# Substitutions in a minibinder against a bacterial DUF6129 protein

The target is a bacterial DUF6129 domain-containing protein, and the sequence used may be just one domain of it. Its site combines a short strand, an acid-rich helical stretch and the loop after it, and another loop bearing histidine, cysteine and tryptophan.

Target sequence: MTDMAISLEQVENLTGMLVALPSGENPVPAVRAGFPELSVSRCSADDMRDEAPFRCVGDYDVFLVDTSSHCWRIIDEPAVATGVILAARS

Starting minibinder, 92 residues: MFRELKRLLKEDEKAYEELFSRFWEENRDKLMNMSDEERKAFFAELFRSAGVTDEEIREVLKHPTFPGDPKVMKWKIDQMTRKALRLAIARQ

Predicted structure:
């Protein structure tokens, strides 16, 4: 049921990837390549201003998403996360 | 339809999700091609039709941004809709 969910270790790997990328480089291709089972989306931080991020790293606020139903939910537990939203600050 | 979404949000979360997703699929192309001001006006009328007051509509749509990614936009619209409908439900 949640076999495609991610672990906290995978979240740490993903955030390390964001820190390592050159400033201004779009992280979505690299994150998709490293986590092919994960839904990866990008938006601005302003789009997400009413939500609490799971992590704030580099130029991004990272949100965990449950994409298993028609309506996405922002969540705070990696074990149920099937996607991430990368919200660019500025 | 938004009166029905209000009822379902209170009574049947899964049915709310199904109806909202149908609304999105029927309107997604139009919504993706609107300006943010046009989107605000579009949802103001829909919320009003469900009994959301002008004051509540103003609060929900005070500073909306509409993401360019369709899946993120769907999520944002769902959150705004839930917020507006919950205000109306709480008033009853």
């Amino acid at each position: 049921m949640t076999d495609m969910a991610i672990s906290l270790e995978q979240v740490e790997n993903l955030t390390g990837m964001l820190v390592a990328l050159p400033s201004g480089e779009n992280p979505v291709p690299a994150v998709r390549a490293g986590f092919p089972e994960l839904s990866v989306s990008r938006c601005s931080a302003d789009d997400m201003r009413d939500e609490a991020p799971f992590r704030c790293v580099g130029d991004y606020d990272v949100f965990l998403v449950d994409t298993s139903s028609h309506c996405w939910r922002i969540i705070d537990e990696p074990a149920v996360a099937t996607g991430v939203i990368l919200a660019a600050r500025s | 339809m938004f009166r029905e979404l209000k009822r379902l949000l209170k009574e049947d979360e899964k049915a709310y999700e199904e109806l909202f997703s149908r609304f999105w699929e029927e309107n997604r192309d139009k919504l993706m091609n609107m300006s943010d001001e046009e989107r605000k006006a579009f949802f103001a009328e829909l919320f009003r039709s469900a009994g959301v007051t002008d004051e509540e509509i103003r609060e929900v749509l005070k500073h909306p941004t509409f993401p360019g990614d369709p899946k993120v936009m769907k999520w944002k619209i769902d959150q705004m809709t839930r917020k507006a409908l919950r205000l109306a439900i709480a008033r009853q």

The binder starts out engaging mainly through helix 5. There K71, V72 and D78 rest on target W72, C43 and C71 respectively, W75 lies against target M48, E51, W72 and I74, and K74 and K76 hydrogen-bond to the target backbone. Helix 2 contributes E17 and S21, and a binder loop adds H63, T65 and P67.

All structures and binding changes here come from computational prediction, not laboratory measurement. Each candidate is built on the best design so far, the reference, and compared with it.

## S21Q+H63Y+W75V+D78T

The candidate S21Q+H63Y+W75V+D78T is disfavored by the calculation. Valine at 75 keeps target W72 and I74 but no longer reaches M48 or E51. Y63 lies against target D50, giving up the backbone hydrogen bond with R49. These losses may outweigh Q21's new hydrogen bond to target H70, though no single substitution can be blamed.

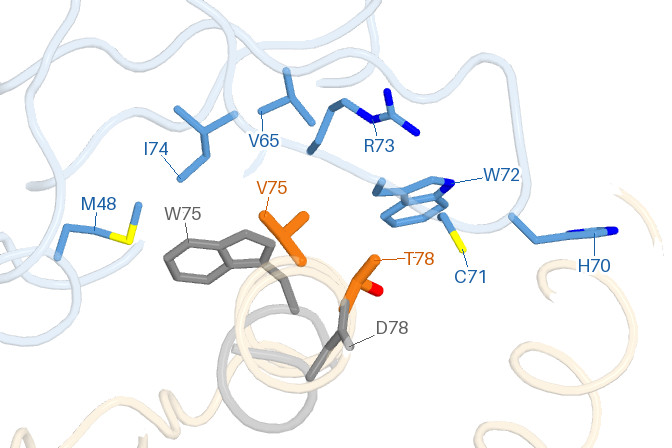
W75V and D78T near target M48, C71, W72 and I74, with old side chains gray, new ones orange and target residues blue. The close-ups each come from a single predicted structure, whose polar contacts are dashed; the description keeps to bonds found in a majority of the models.

## T65N

The predicted effect of T65N is negative. In the binder loop, threonine hydrogen-bonds to target D47, whereas asparagine only rests against it. Both are polar, so the difference may lie in how the longer amide fits here.

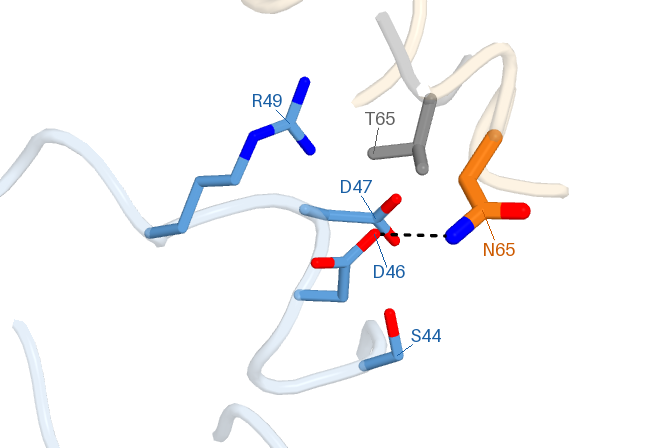
T65N beside target S44, D46, D47 and R49.

## E17Q+T65I+K71Q+V72I

E17Q+T65I+K71Q+V72I leaves the prediction about level and is not kept. I72 extends from target C43 to S41 and I85, while Q17 and Q71 retain their partners. The binder loop loses its contacts with target D47 and R49, and binder K76 trades its hydrogen bond to the D47 backbone for a salt bridge with that residue. Gains and losses may be cancelling.

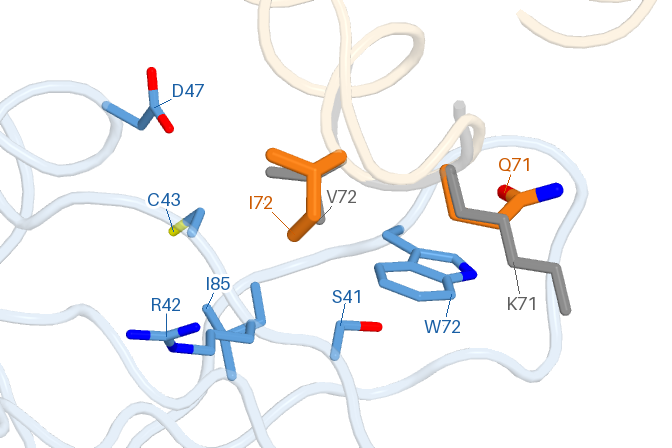
V72I and K71Q with target S41, C43, W72 and I85.

## W75H

W75H is favored by the calculation and becomes the reference. The smaller ring on helix 5 gives up target M48 but stays against E51, W72 and I74, and now hydrogen-bonds to E51. Next door, binder K76 gains salt bridges to target D50 and E51. Histidine plausibly suits this boundary between nonpolar and acidic surface, offering a flat face to one and a hydrogen-bond donor to the other.

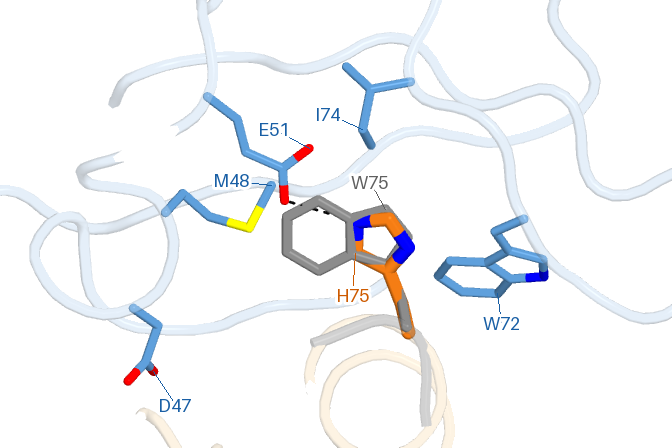
W75H among target D47, M48, E51, W72 and I74.

## T65Y+P67R+K71I+H75Y

For T65Y+P67R+K71I+H75Y, the predicted effect is strongly negative. In the reference, T65 and P67 meet target D47, K71 meets target W72, and H75 bonds to target E51. Three of the replacements are bulkier and might crowd the site, but the binder cannot be placed reliably, so there are no new contacts to test that idea against.

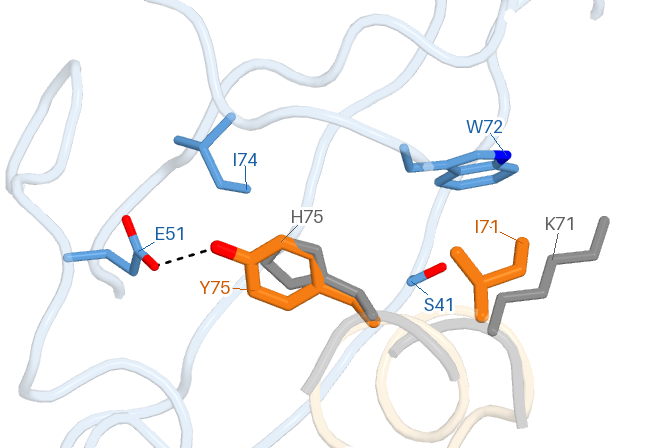
H75Y and K71I with target S41, E51, W72 and I74.

## P67G

The calculation disfavors P67G. Proline sits against target D47, which glycine only grazes, and binder H75 also loses its packing against target E51. Proline restricts the backbone and glycine frees it, so a looser binder loop could explain why the effect spreads.

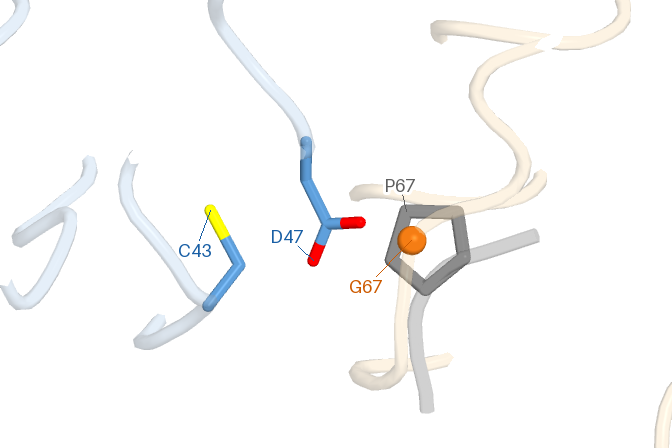
P67G near target C43 and D47.

## T65K+P67K+K71V+K76H

The combination T65K+P67K+K71V+K76H is heavily disfavored by the calculation. It replaces both loop residues on target D47, the lysine on target W72, and the lysine bridging target D50 and E51. No trustworthy arrangement emerges, so the cause is unresolved, but new lysines near the acidic stretch evidently do not make up for what is removed.

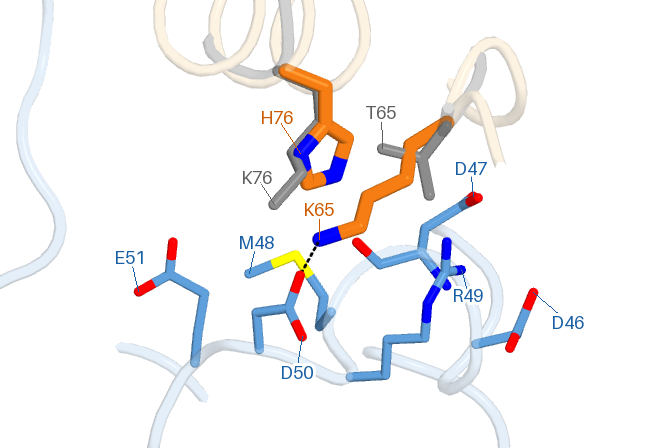
T65K and K76H with target D46, D47, D50 and E51.

## P67K

On its own, P67K has a negative predicted effect. The lysine finds no lasting partner, despite the nearby target D47. Binder F66 picks up target C43 and D47, but H63 loses its backbone hydrogen bond with target R49, and T65 and H75 lose packing against target D47 and E51 respectively. As with glycine, the inference is that proline helps shape the loop.

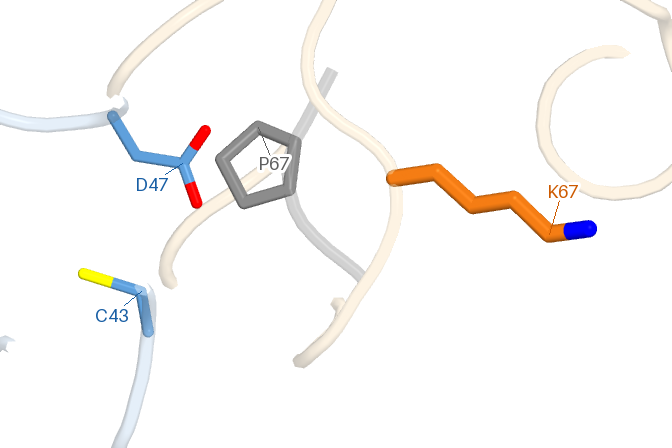
P67K near target C43 and D47.

## V72A+D78L

With V72A+D78L, the predicted effect is large and negative. Both sit on helix 5, where V72 covers target C43 and I85 and D78 touches target C71. Alanine would shrink a nonpolar contact and leucine removes a charge, but the modelled complex is too uncertain to interpret, and either could be responsible.

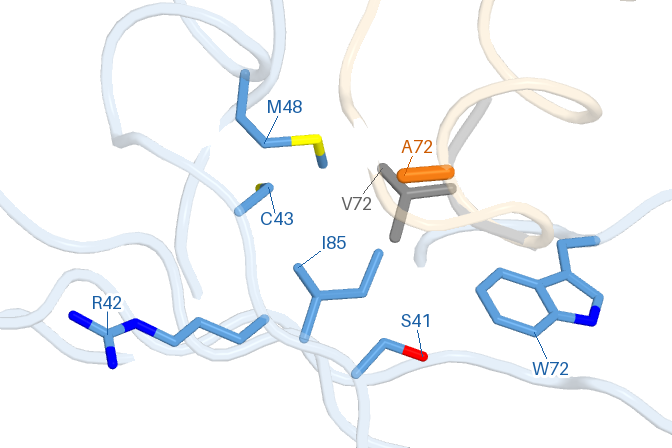
V72A, with the variant laid onto the earlier design's pose, near target C43, M48, W72 and I85.

## K76L

K76L is strongly disfavored by the calculation. The lysine hydrogen-bonds to the backbone of target D47 and pairs with D50 and E51. Leucine can do neither, and it ends up against target C43 with the binder docked differently. This suggests that K76's polar contacts help set the orientation of the whole binder.

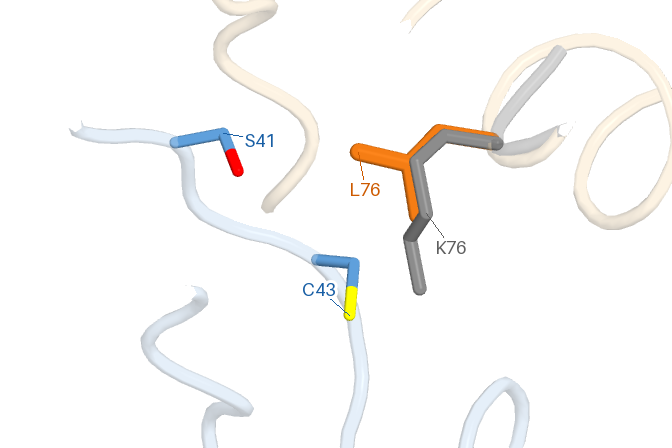
K76L, with the old binder laid onto the new pose, near target S41 and C43.

## E17D+S21D

On helix 2, E17D+S21D comes out negative in the prediction. D17 still touches target C71, and D21 even adds a hydrogen bond to target H70, so the contacts do not explain the result.

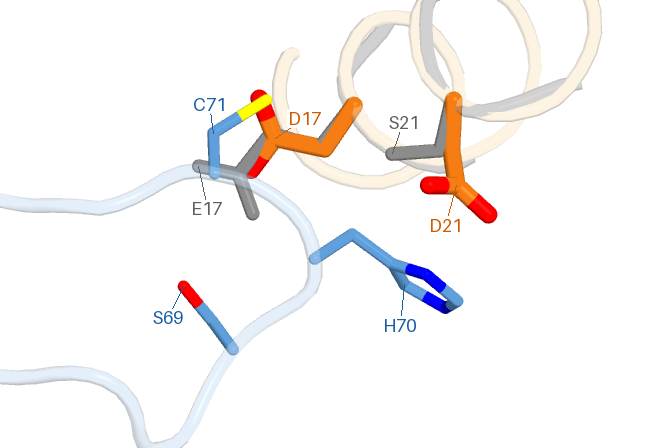
E17D and S21D beside target S69, H70 and C71.

## R28K+H63R

The predicted effect of R28K+H63R is positive, and both substitutions pass into the reference. In the binder loop, R63 preserves the backbone hydrogen bond with target R49, lies against that residue, and adds a salt bridge to target D46. These gains appear to outweigh bringing two arginines close together. Position 28 on helix 2 has no stable target contact before or after, making R63 the likelier contributor, although it is not tested alone.

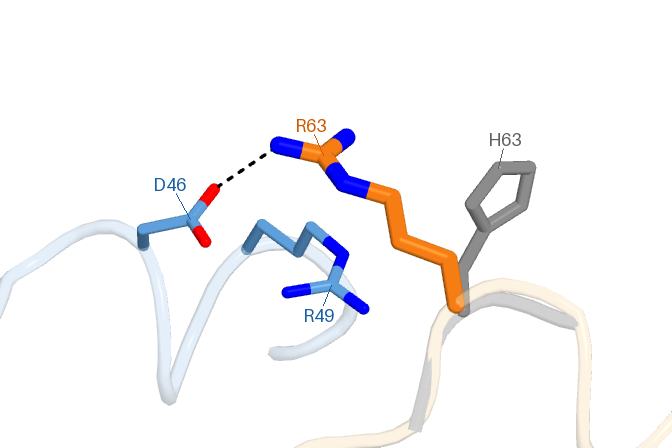
H63R with target D46 and R49.

## F20M+K74H

The calculation strongly disfavors F20M+K74H. M20 on helix 2 makes fuller contact with target C71 than phenylalanine does. On helix 5, however, H74 loses lysine's hydrogen bond to the backbone of target H70, and H75 comes away from target W72. A weakened hold on this target loop is a plausible cause, and either substitution could contribute.

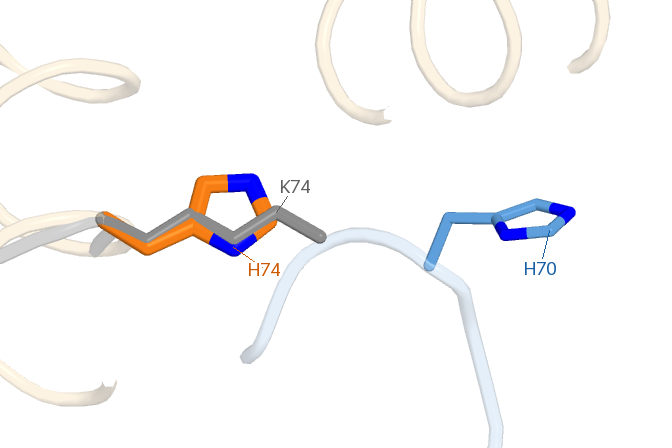
K74H beside target H70.

## L46K

L46K is essentially neutral in the calculation, and the reference stands. Neither side chain at this helix 3 position makes a lasting contact with the target, which fits the lack of change.

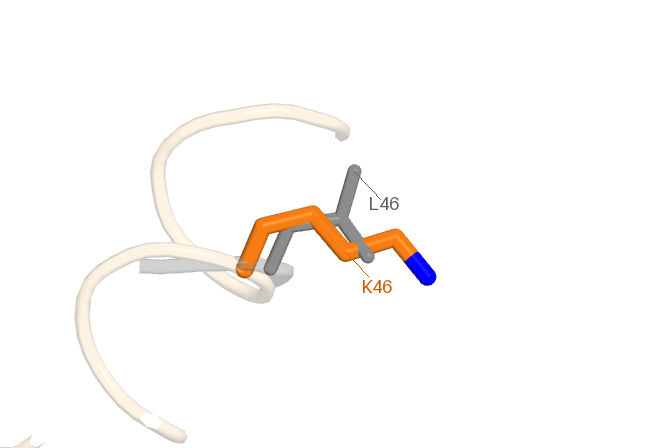
L46K, with no target residue close enough to be drawn.

## M1P+K14E+S21A+L87I

M1P+K14E+S21A+L87I is favored by the calculation, and all four are carried forward. Only position 21 is at the interface, where alanine rests on target H70 just as serine does. The others lie at the N terminus and on helices 2 and 5. The contacts offer no explanation; alanine's preference for helices may help, but the credit cannot be divided.

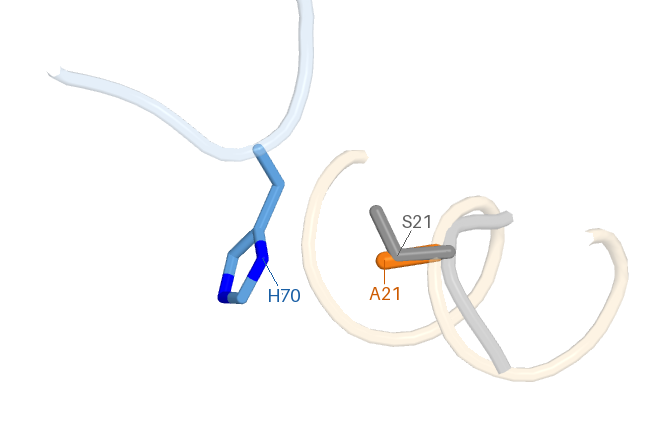
S21A beside target H70.

## K74H

Taken alone, K74H has a negative predicted effect. Histidine again only brushes target H70, probably because it lacks the reach that lets lysine hydrogen-bond to the backbone there. The drop is smaller than with F20M+K74H, hinting that F20M adds a cost, though the two candidates have different references.

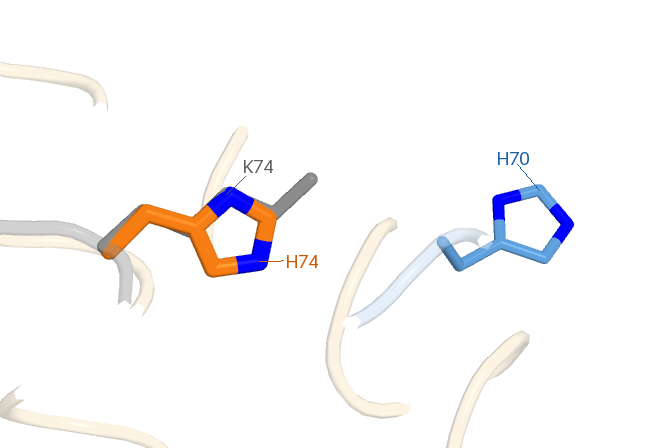
K74H with target H70.

## The resulting design

The best design carries M1P+K14E+S21A+R28K+H63R+W75H+L87I. The calculation favors it over the start by a wide margin, and its interface is modelled with confidence.

Final sequence: PFRELKRLLKEDEEAYEELFARFWEENKDKLMNMSDEERKAFFAELFRSAGVTDEEIREVLKRPTFPGDPKVMKHKIDQMTRKALRIAIARQ

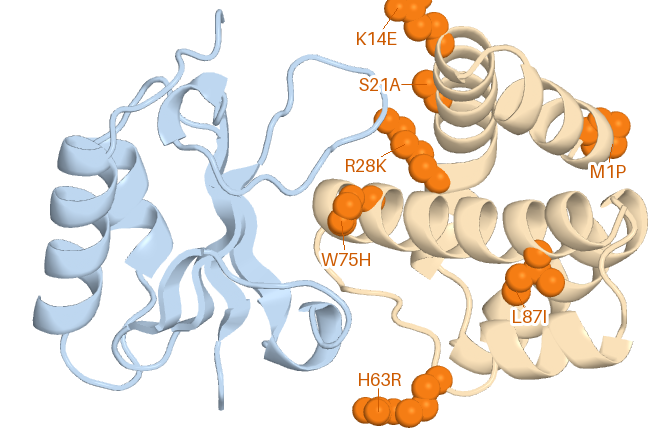
The whole final complex, with the target pale blue, the binder pale orange and side chains that differ from the start as orange spheres.

## What the target wants from a binder

The predictions favor an interface centred on helix 5. Lysine suits position 76, where it bonds to the backbone of target D47 and pairs with E51, and position 74, where it reaches the backbone of target H70. At 75, histidine is preferred to tryptophan, combining a hydrogen bond to target E51 with packing against W72 and I74. Position 72 appears to suit a branched nonpolar side chain over target C43, though that evidence comes from combined substitutions.

In the binder loop, the predictions favor proline at 67 and threonine over asparagine at 65, both beside target D47, and probably arginine at 63 to reach target D46. On helix 2, alanine at 21 is enough against target H70, and neither candidate that adds a hydrogen bond there is favored.

They argue against leucine at 76, histidine at 74, glycine or lysine at 67, and replacing several interface residues at once. Positive charge seems to help where it reaches a specific acceptor, and simply placing it near the target's acidic stretch brings no predicted gain.